# Side-chain replacements in a minibinder for a stress-response A/B barrel protein

The binder covered a surface near the C-terminus of a stress-response A/B barrel domain-containing protein from Mesangiospermae, where a helical stretch leads into a strand. The helical, 90-residue minibinder faced this site mainly through helix 1. All structures and effects on binding were computed, and none was measured.

Target sequence: MSPSRHKGVAERSNRTKQTSAPTNHDRTDRRVGGASTEKLRGSMAAGGGVVKHILLVRFKEEVTPERLDQLIRGYAALVDAVPSMKAFHWGTDVSIENMHQGFTHVFESTFESAEGVKEYIEHPAHVEFANVFLPLLEKVVIIDYKPTSVN

Starting binder: SEESRRIFNKLNYKFWLSFLELKDEYEDVKERGGEGSEEKLEEIEEKMEEFLEKMRKEFEDKKDKLTEEQAEQMEEYLEYAKDKIEKLIQ

Modelled complex:
């Protein structure tokens, strides 16, 4: 895996990770790890209905590195559990301008539509994960945006 | 039960999102300061008070549908939020 360039608070996109976080013994399901651009094709055809769901996070001080790893793995596993969640990436701040406002982590999820986000928010797997995740945050900012092009 | 878990999860999700949003808003205004910040802080303090009252009411309205452990957890979270808010305002 090649190291990426510095990109502020967002970690580089690992395009070679089309295999999302596989389950431990995933020999029975390659489609989950192969979450591909095919999941995004419908949203692009619908006039770019793609929505990026972004969290900027600082965890409480008592969250251990081991617990944090478990949380991040659990977050990534939502791609497998929630049909509307098409992609997941995360990273830590690498900014040299030091304008991070105390946020340390960025989590990015991709959906093909606003309806997909609504389905995700209401999905039992997401709600159950959120109830473990949210109490461990010192602060969070959530932004949902539709990527646009500049000509 | 499944019903009690559903009710608890919905209350808990709403509680934490609202609390974290209000806390962030308060800390952001307090850190930036400037003209009008005292008035904005007072507005957020009112929202924080309303949040505590609303979440307490919703919890009490549904308490008999929760397990003892779930109710105890919500009590702890409500107390935590109250204490955190009081410390922020000082």
């Amino acid at each position: 895996m090649s190291p990426s360039r510095h990109k502020g608070v967002a970690e580089r996109s690992n395009r070679t990770k089309q295999t999302s976080a596989p389950t431990n013994h995933d020999r029975t399901d390659r489609r989950v790890g192969g979450a591909s651009t095919e999941k995004l094709r419908g949203s692009m055809a619908a006039g770019g209905g793609v929505v990026k769901h972004i969290l900027l996070v600082r965890f409480k001080e008592e969250v251990t590195p081991e617990r944090l790893d478990q949380l991040i793995r659990g977050y990534a596993a939502l791609v497998d559990a929630v049909p509307s969640m098409k992609a997941f990436h995360w990273g830590t701040d690498v900014s040299i301008e030091n304008m991070h406002q105390g946020f340390t982590h960025v989590f990015e999820s991709t959906f093909e539509s606003a309806e997909g986000v609504k389905e995700y928010i209401e999905h039992p797997a997401h709600v159950e994960f959120a109830n473990v995740f949210l109490p461990l945050l010192e602060k969070v900012v959530i932004i949902d945006y539709k990527p646009t092009s500049v000509n | 039960s499944e019903e009690s878990r559903r009710i608890f999860n919905k209350l808990n999700y709403k509680f934490w999102l609202s609390f974290l949003e209000l806390k962030d808003e308060y800390e952001d205004v307090k850190e930036r300061g400037g003209e009008g910040s005292e008035e904005k802080l007072e507005e957020i303090e009112e929202k924080m008070e309303e949040f505590l009252e609303k979440m307490r009411k919703e919890f009490e309205d549904k308490k008999d549908k929760l397990t003892e452990e779930q109710a105890e957890q919500m009590e702890e979270y409500l107390e935590y939020a109250k204490d955190k808010i009081e410390k922020l305002i000082q």

Replacements always refer to the binder, and target residues are marked as such.

## Round 1

R5Y with Y80H underperformed the starting design in silico by a wide margin. R5 had formed a salt bridge with target E128, which neutral tyrosine cannot reproduce, while Y80 had only grazed target K60. The variant could not be docked reliably, so its contacts were unknown.

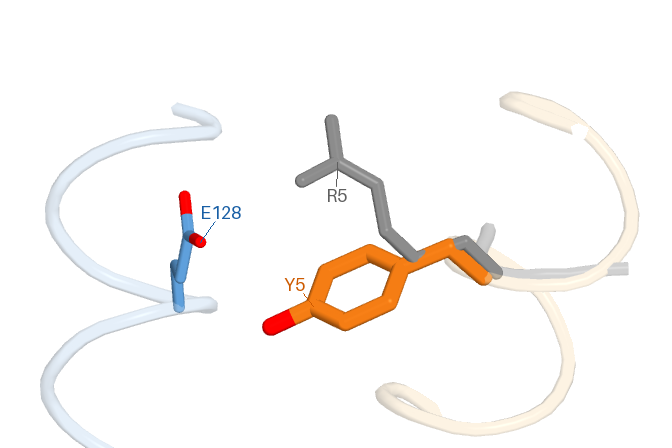
R5Y overlaid on the starting pose near target E128, with the old side chain gray, the new one orange and target residues blue. Only one of the repeated predictions is pictured each time, with dashes for its possible hydrogen bonds; the description keeps to bonds found in a majority of the models.

## Round 2

The pair L17E and D24A heavily underperformed in silico. L17 had rested against target L134, and D24 had lightly brushed target F103 and K139–V141. No reliable pose emerged. Placing a carboxylate against a hydrophobic partner was a plausible cause, although D24A may have contributed.

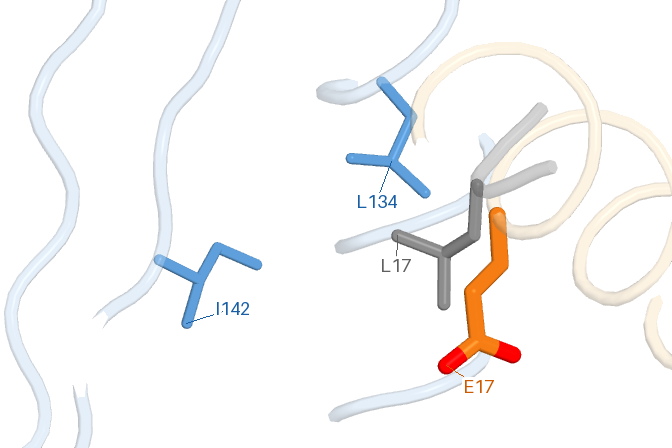
L17E beside target L134 and I142.

## Round 3

With N12H and Y13S, the binder underperformed severely in silico. N12 had hydrogen-bonded to target N131, and the Y13 ring had covered target H126, A130 and L134. Serine is too small to cover that patch, which may explain why the binder's placement became uncertain.

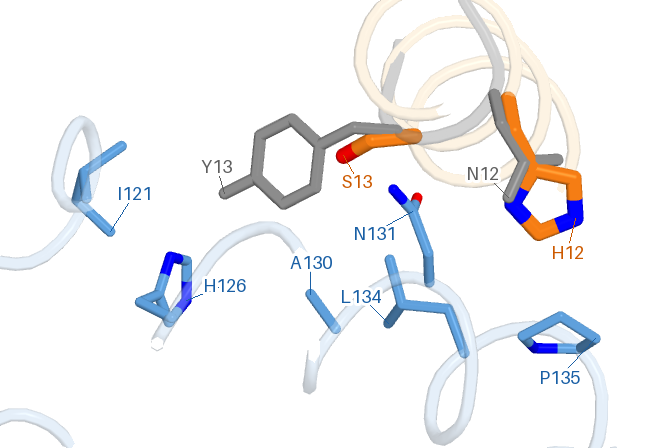
N12H and Y13S overlaid on the starting pose, near target H126, A130, N131 and L134.

## Round 4

Combining N9L and L20I produced a variant that greatly underperformed in silico. N9 had touched target V127 and hydrogen-bonded to target N131, a bond that a leucine side chain cannot make. L20 had lain against target L137 and V140. Without a dependable pose, the two effects could not be separated.

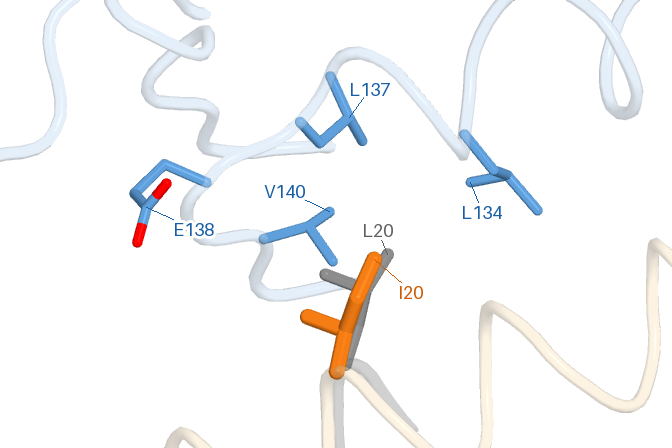
L20I among target L134, L137, E138 and V140.

## Round 5

R5K together with E53A outperformed the starting design in silico and became the running best. Lysine kept the positive charge and the salt bridge to target E128, while position 53, in helix 2, made no lasting target contact before or after. Y80, in helix 3, gained a hydrogen bond to target K60. That bond may have helped, but neither replacement was tested alone.

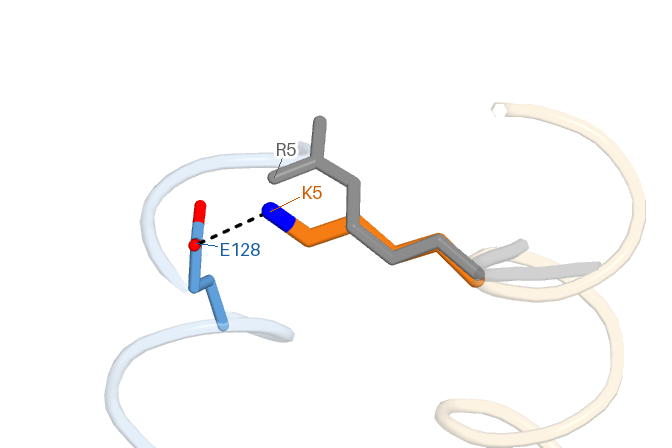
R5K next to target E128.

## Round 6

Relative to the running best, L20I plus Y80M underperformed sharply in silico. The side chain at position 20 left target L137 and V140 for target L134, and M80 lost the hydrogen bond to target K60. D24 settled against target K139, while N9 lost a backbone hydrogen bond with target N131. Both variants carrying I20 had now fared badly, suggesting a poor fit, though each included another replacement.

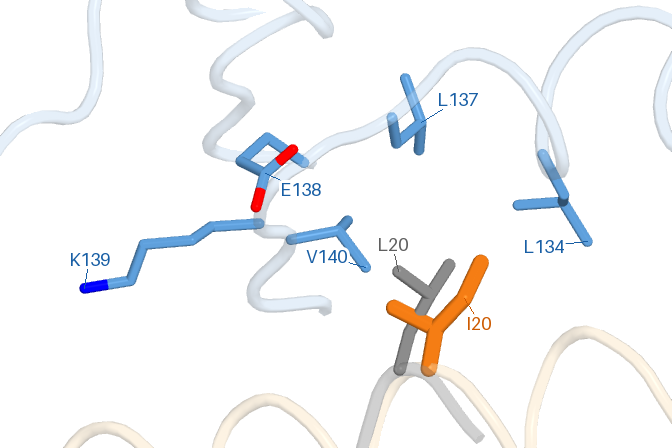
L20I alongside target L134, L137, K139 and V140.

## Round 7

Y13H and K23R markedly underperformed the running best in silico, leaving no trustworthy pose. Histidine offers a smaller, more polar ring than the tyrosine that had covered target H126, A130 and L134. K23 had engaged target E138 through a salt bridge and a hydrogen bond to its backbone. Arginine keeps the charge but might not have matched that geometry.

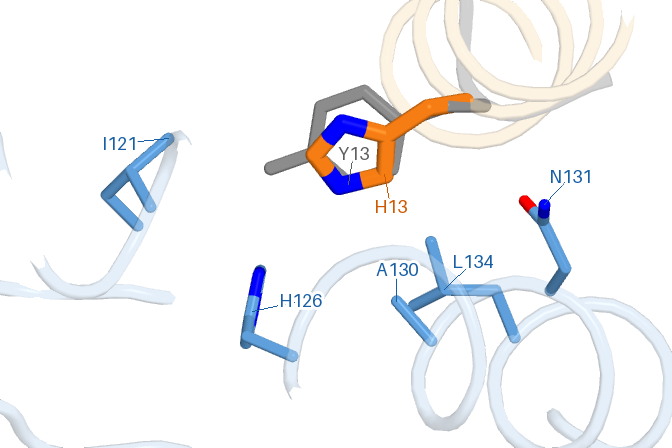
Y13H near target H126, A130, N131 and L134.

## Round 8

The variant carrying E21L and D24T outperformed the running best in silico and took its place. E21 had lacked a stable partner, whereas L21 packed against target V140. D24 had only skimmed target K139, but T24 leaned on it and hydrogen-bonded to the backbone of target V140. Neutral side chains apparently suited this partly hydrophobic strand better than acidic ones. The gain came despite lost hydrogen bonds from N9 to target N131 and from Y80 to target K60.

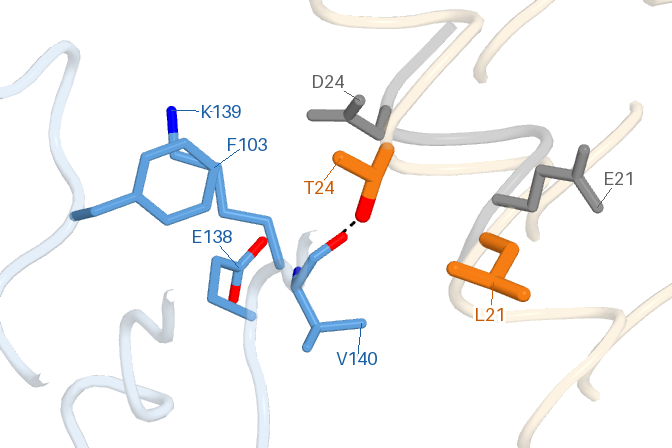
E21L and D24T with target F103, E138, K139 and V140.

## Round 9

N12A with Y13W roughly matched the running best in silico and was not retained. Alanine gave up the hydrogen bond to target N131, and K5 lost its salt bridge. Tryptophan kept the contacts with target H126 and V127 and the backbone hydrogen bond with target N131, but exchanged target A130 and L134 for I121. Given the results with serine and histidine, position 13 appeared to prefer a large aromatic ring.

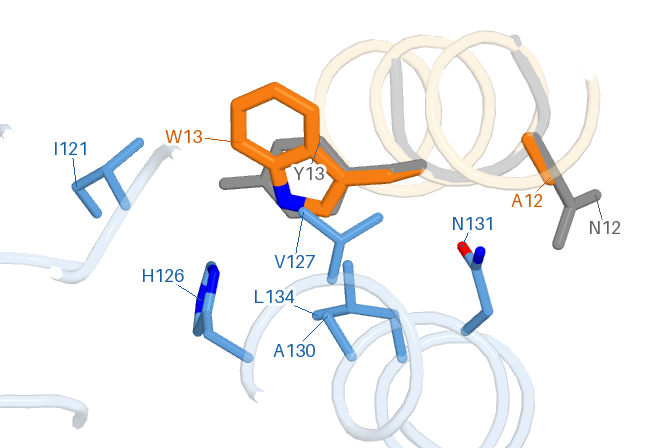
N12A and Y13W near target I121, H126, V127 and N131.

## Round 10

After L20V and E35P, the binder outperformed the running best in silico, and both replacements were kept. V20 still touched target V140 but no longer reached target L137, and the K5 salt bridge disappeared. Position 35, in a loop, remained clear of the target. These contacts did not explain the gain. Valine branches like isoleucine, so any difficulty with I20 may have reflected its extra bulk or the earlier sequence context.

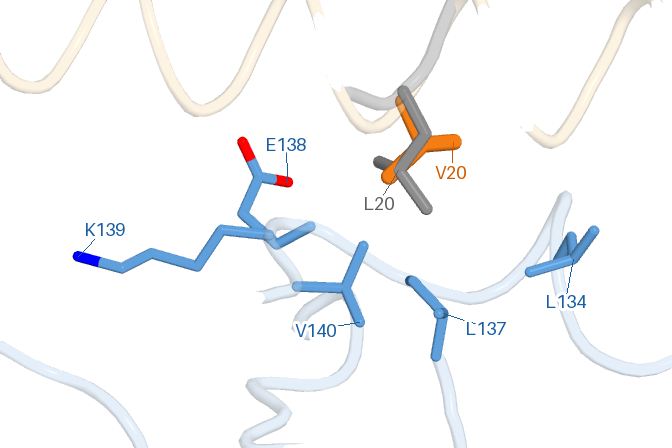
L20V beside target L134, L137, K139 and V140.

## Round 11

K30R and L52E left performance in silico essentially unchanged and were dropped. Neither position 30 in helix 1 nor position 52 in helix 2 held a target contact before or after, consistent with the neutral result.

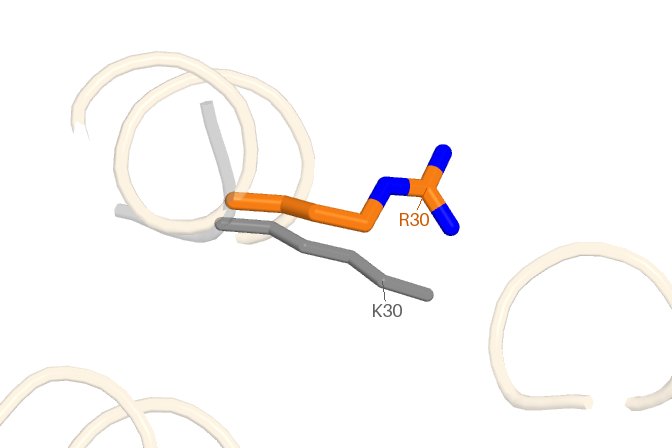
K30R, with no target residue close enough to be drawn.

## Round 12

Adding D28G and K62V yielded a design that outperformed the running best in silico and succeeded it. Glycine removed a marginal contact between D28 and target Q101, while position 62 in helix 2 stayed off the interface. No new contact accounted for the improvement.

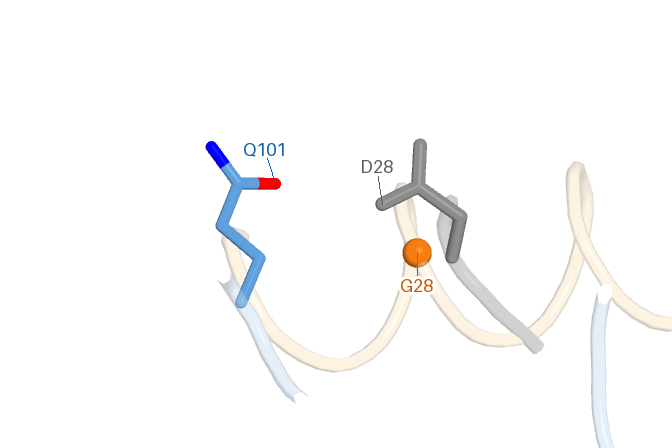
D28G near target Q101.

## Round 13

E43Q with E50L performed about level with the running best in silico, so neither was carried forward. Both removed a negative charge from helix 2. The pose shifted, but neither position engaged the target consistently in either design.

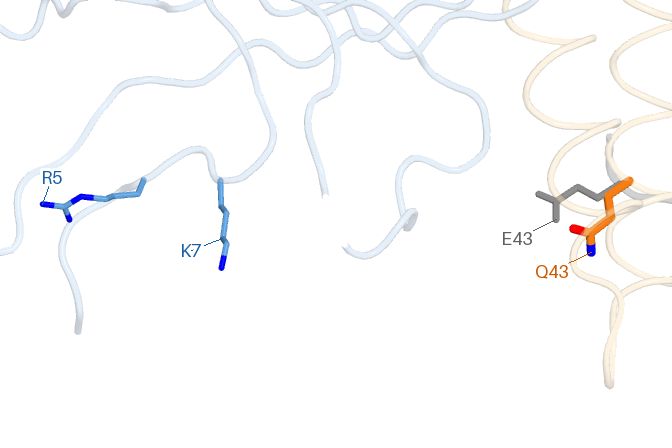
E43Q near the target's R5 and K7.

## Round 14

L21E and T24D, which reversed round 8, substantially underperformed in silico. L21 had packed against target V140 and I142, while T24 had contacted target K139 and the backbone of target V140. With the acids restored, no credible pose was found. This supported the value of the neutral pair without distinguishing its members.

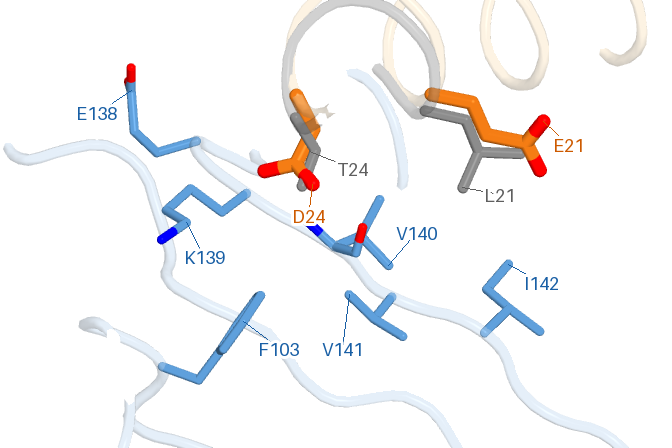
L21E and T24D along target K139, V140, V141 and I142.

## Round 15

Introducing K23P and E39R made the binder underperform drastically in silico. Proline abolished the salt bridge and hydrogen bond to target E138 and may have distorted helix 1. The like-charge approach of E27 to target E138 also vanished, evidently without compensating. Position 39 in helix 2 had no persistent target partner in either form.

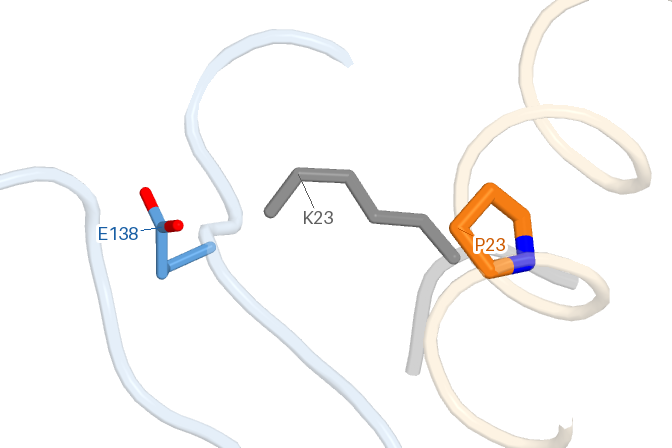
K23P next to target E138.

## Round 16

K5L combined with L17P underperformed by a large margin in silico, and its pose was unresolved. K5 had by then only grazed target E128, whereas L17 still packed against target L134. Proline lacks leucine's reach and a backbone amide hydrogen, so disruption of the interface helix seemed the likelier cause.

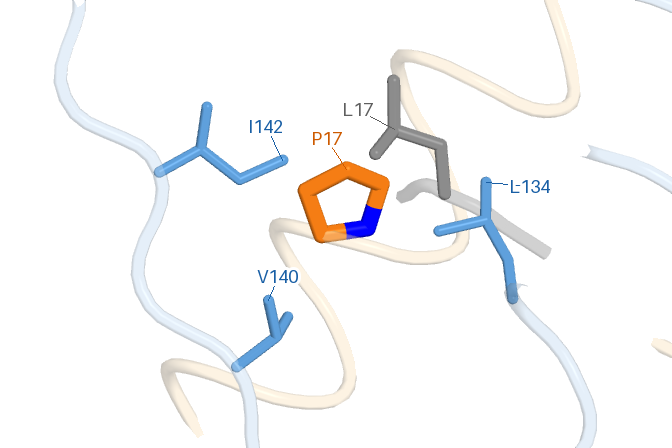
L17P near target L134, V140 and I142.

## The resulting design

The best design overall came from round 12 and carried R5K, L20V, E21L, D24T, D28G, E35P, E53A and K62V. It far outperformed the starting design in silico, and its interface was predicted with confidence.

Final binder: SEESKRIFNKLNYKFWLSFVLLKTEYEGVKERGGPGSEEKLEEIEEKMEEFLAKMRKEFEDVKDKLTEEQAEQMEEYLEYAKDKIEKLIQ

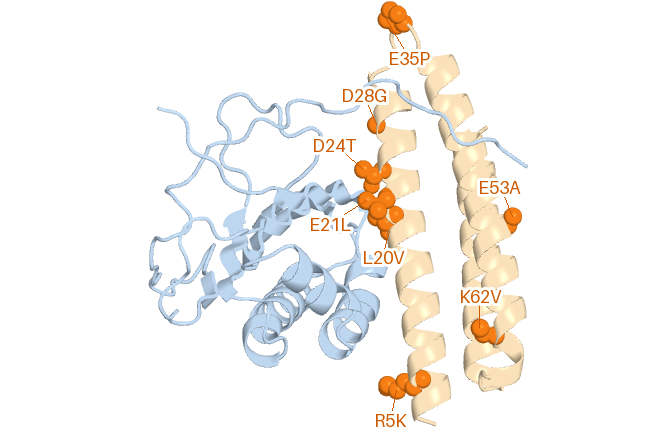
The whole final complex, with the target pale blue, the binder pale orange and side chains that differ from the start as orange spheres.

## What the predictions favor

The predictions favored an intact helix 1 with a hydrophobic central face, although every inference rested on paired replacements. Against the target's helical stretch, this meant a large aromatic residue at binder position 13 for target H126, A130 and L134, and leucine at 17 for target L134. W16, never varied, covered target L134 and P135. N9 and N12 met target N131, though the N12 hydrogen bond appeared dispensable alongside W13.

Along the target strand, the favored binder residues were a compact valine at 20 against target K139 and V140, leucine at 21 against target V140 and I142, and threonine at 24 bonding to the target V140 backbone. Lysine at 23 paired with target E138.

The predictions argued against acids at binder position 17 or at 21 and 24 together, serine or histidine at 13, isoleucine at 20, and proline within the contacting helix. The salt bridge to target E128 and the hydrogen bond to target K60 were not required for the predicted gains.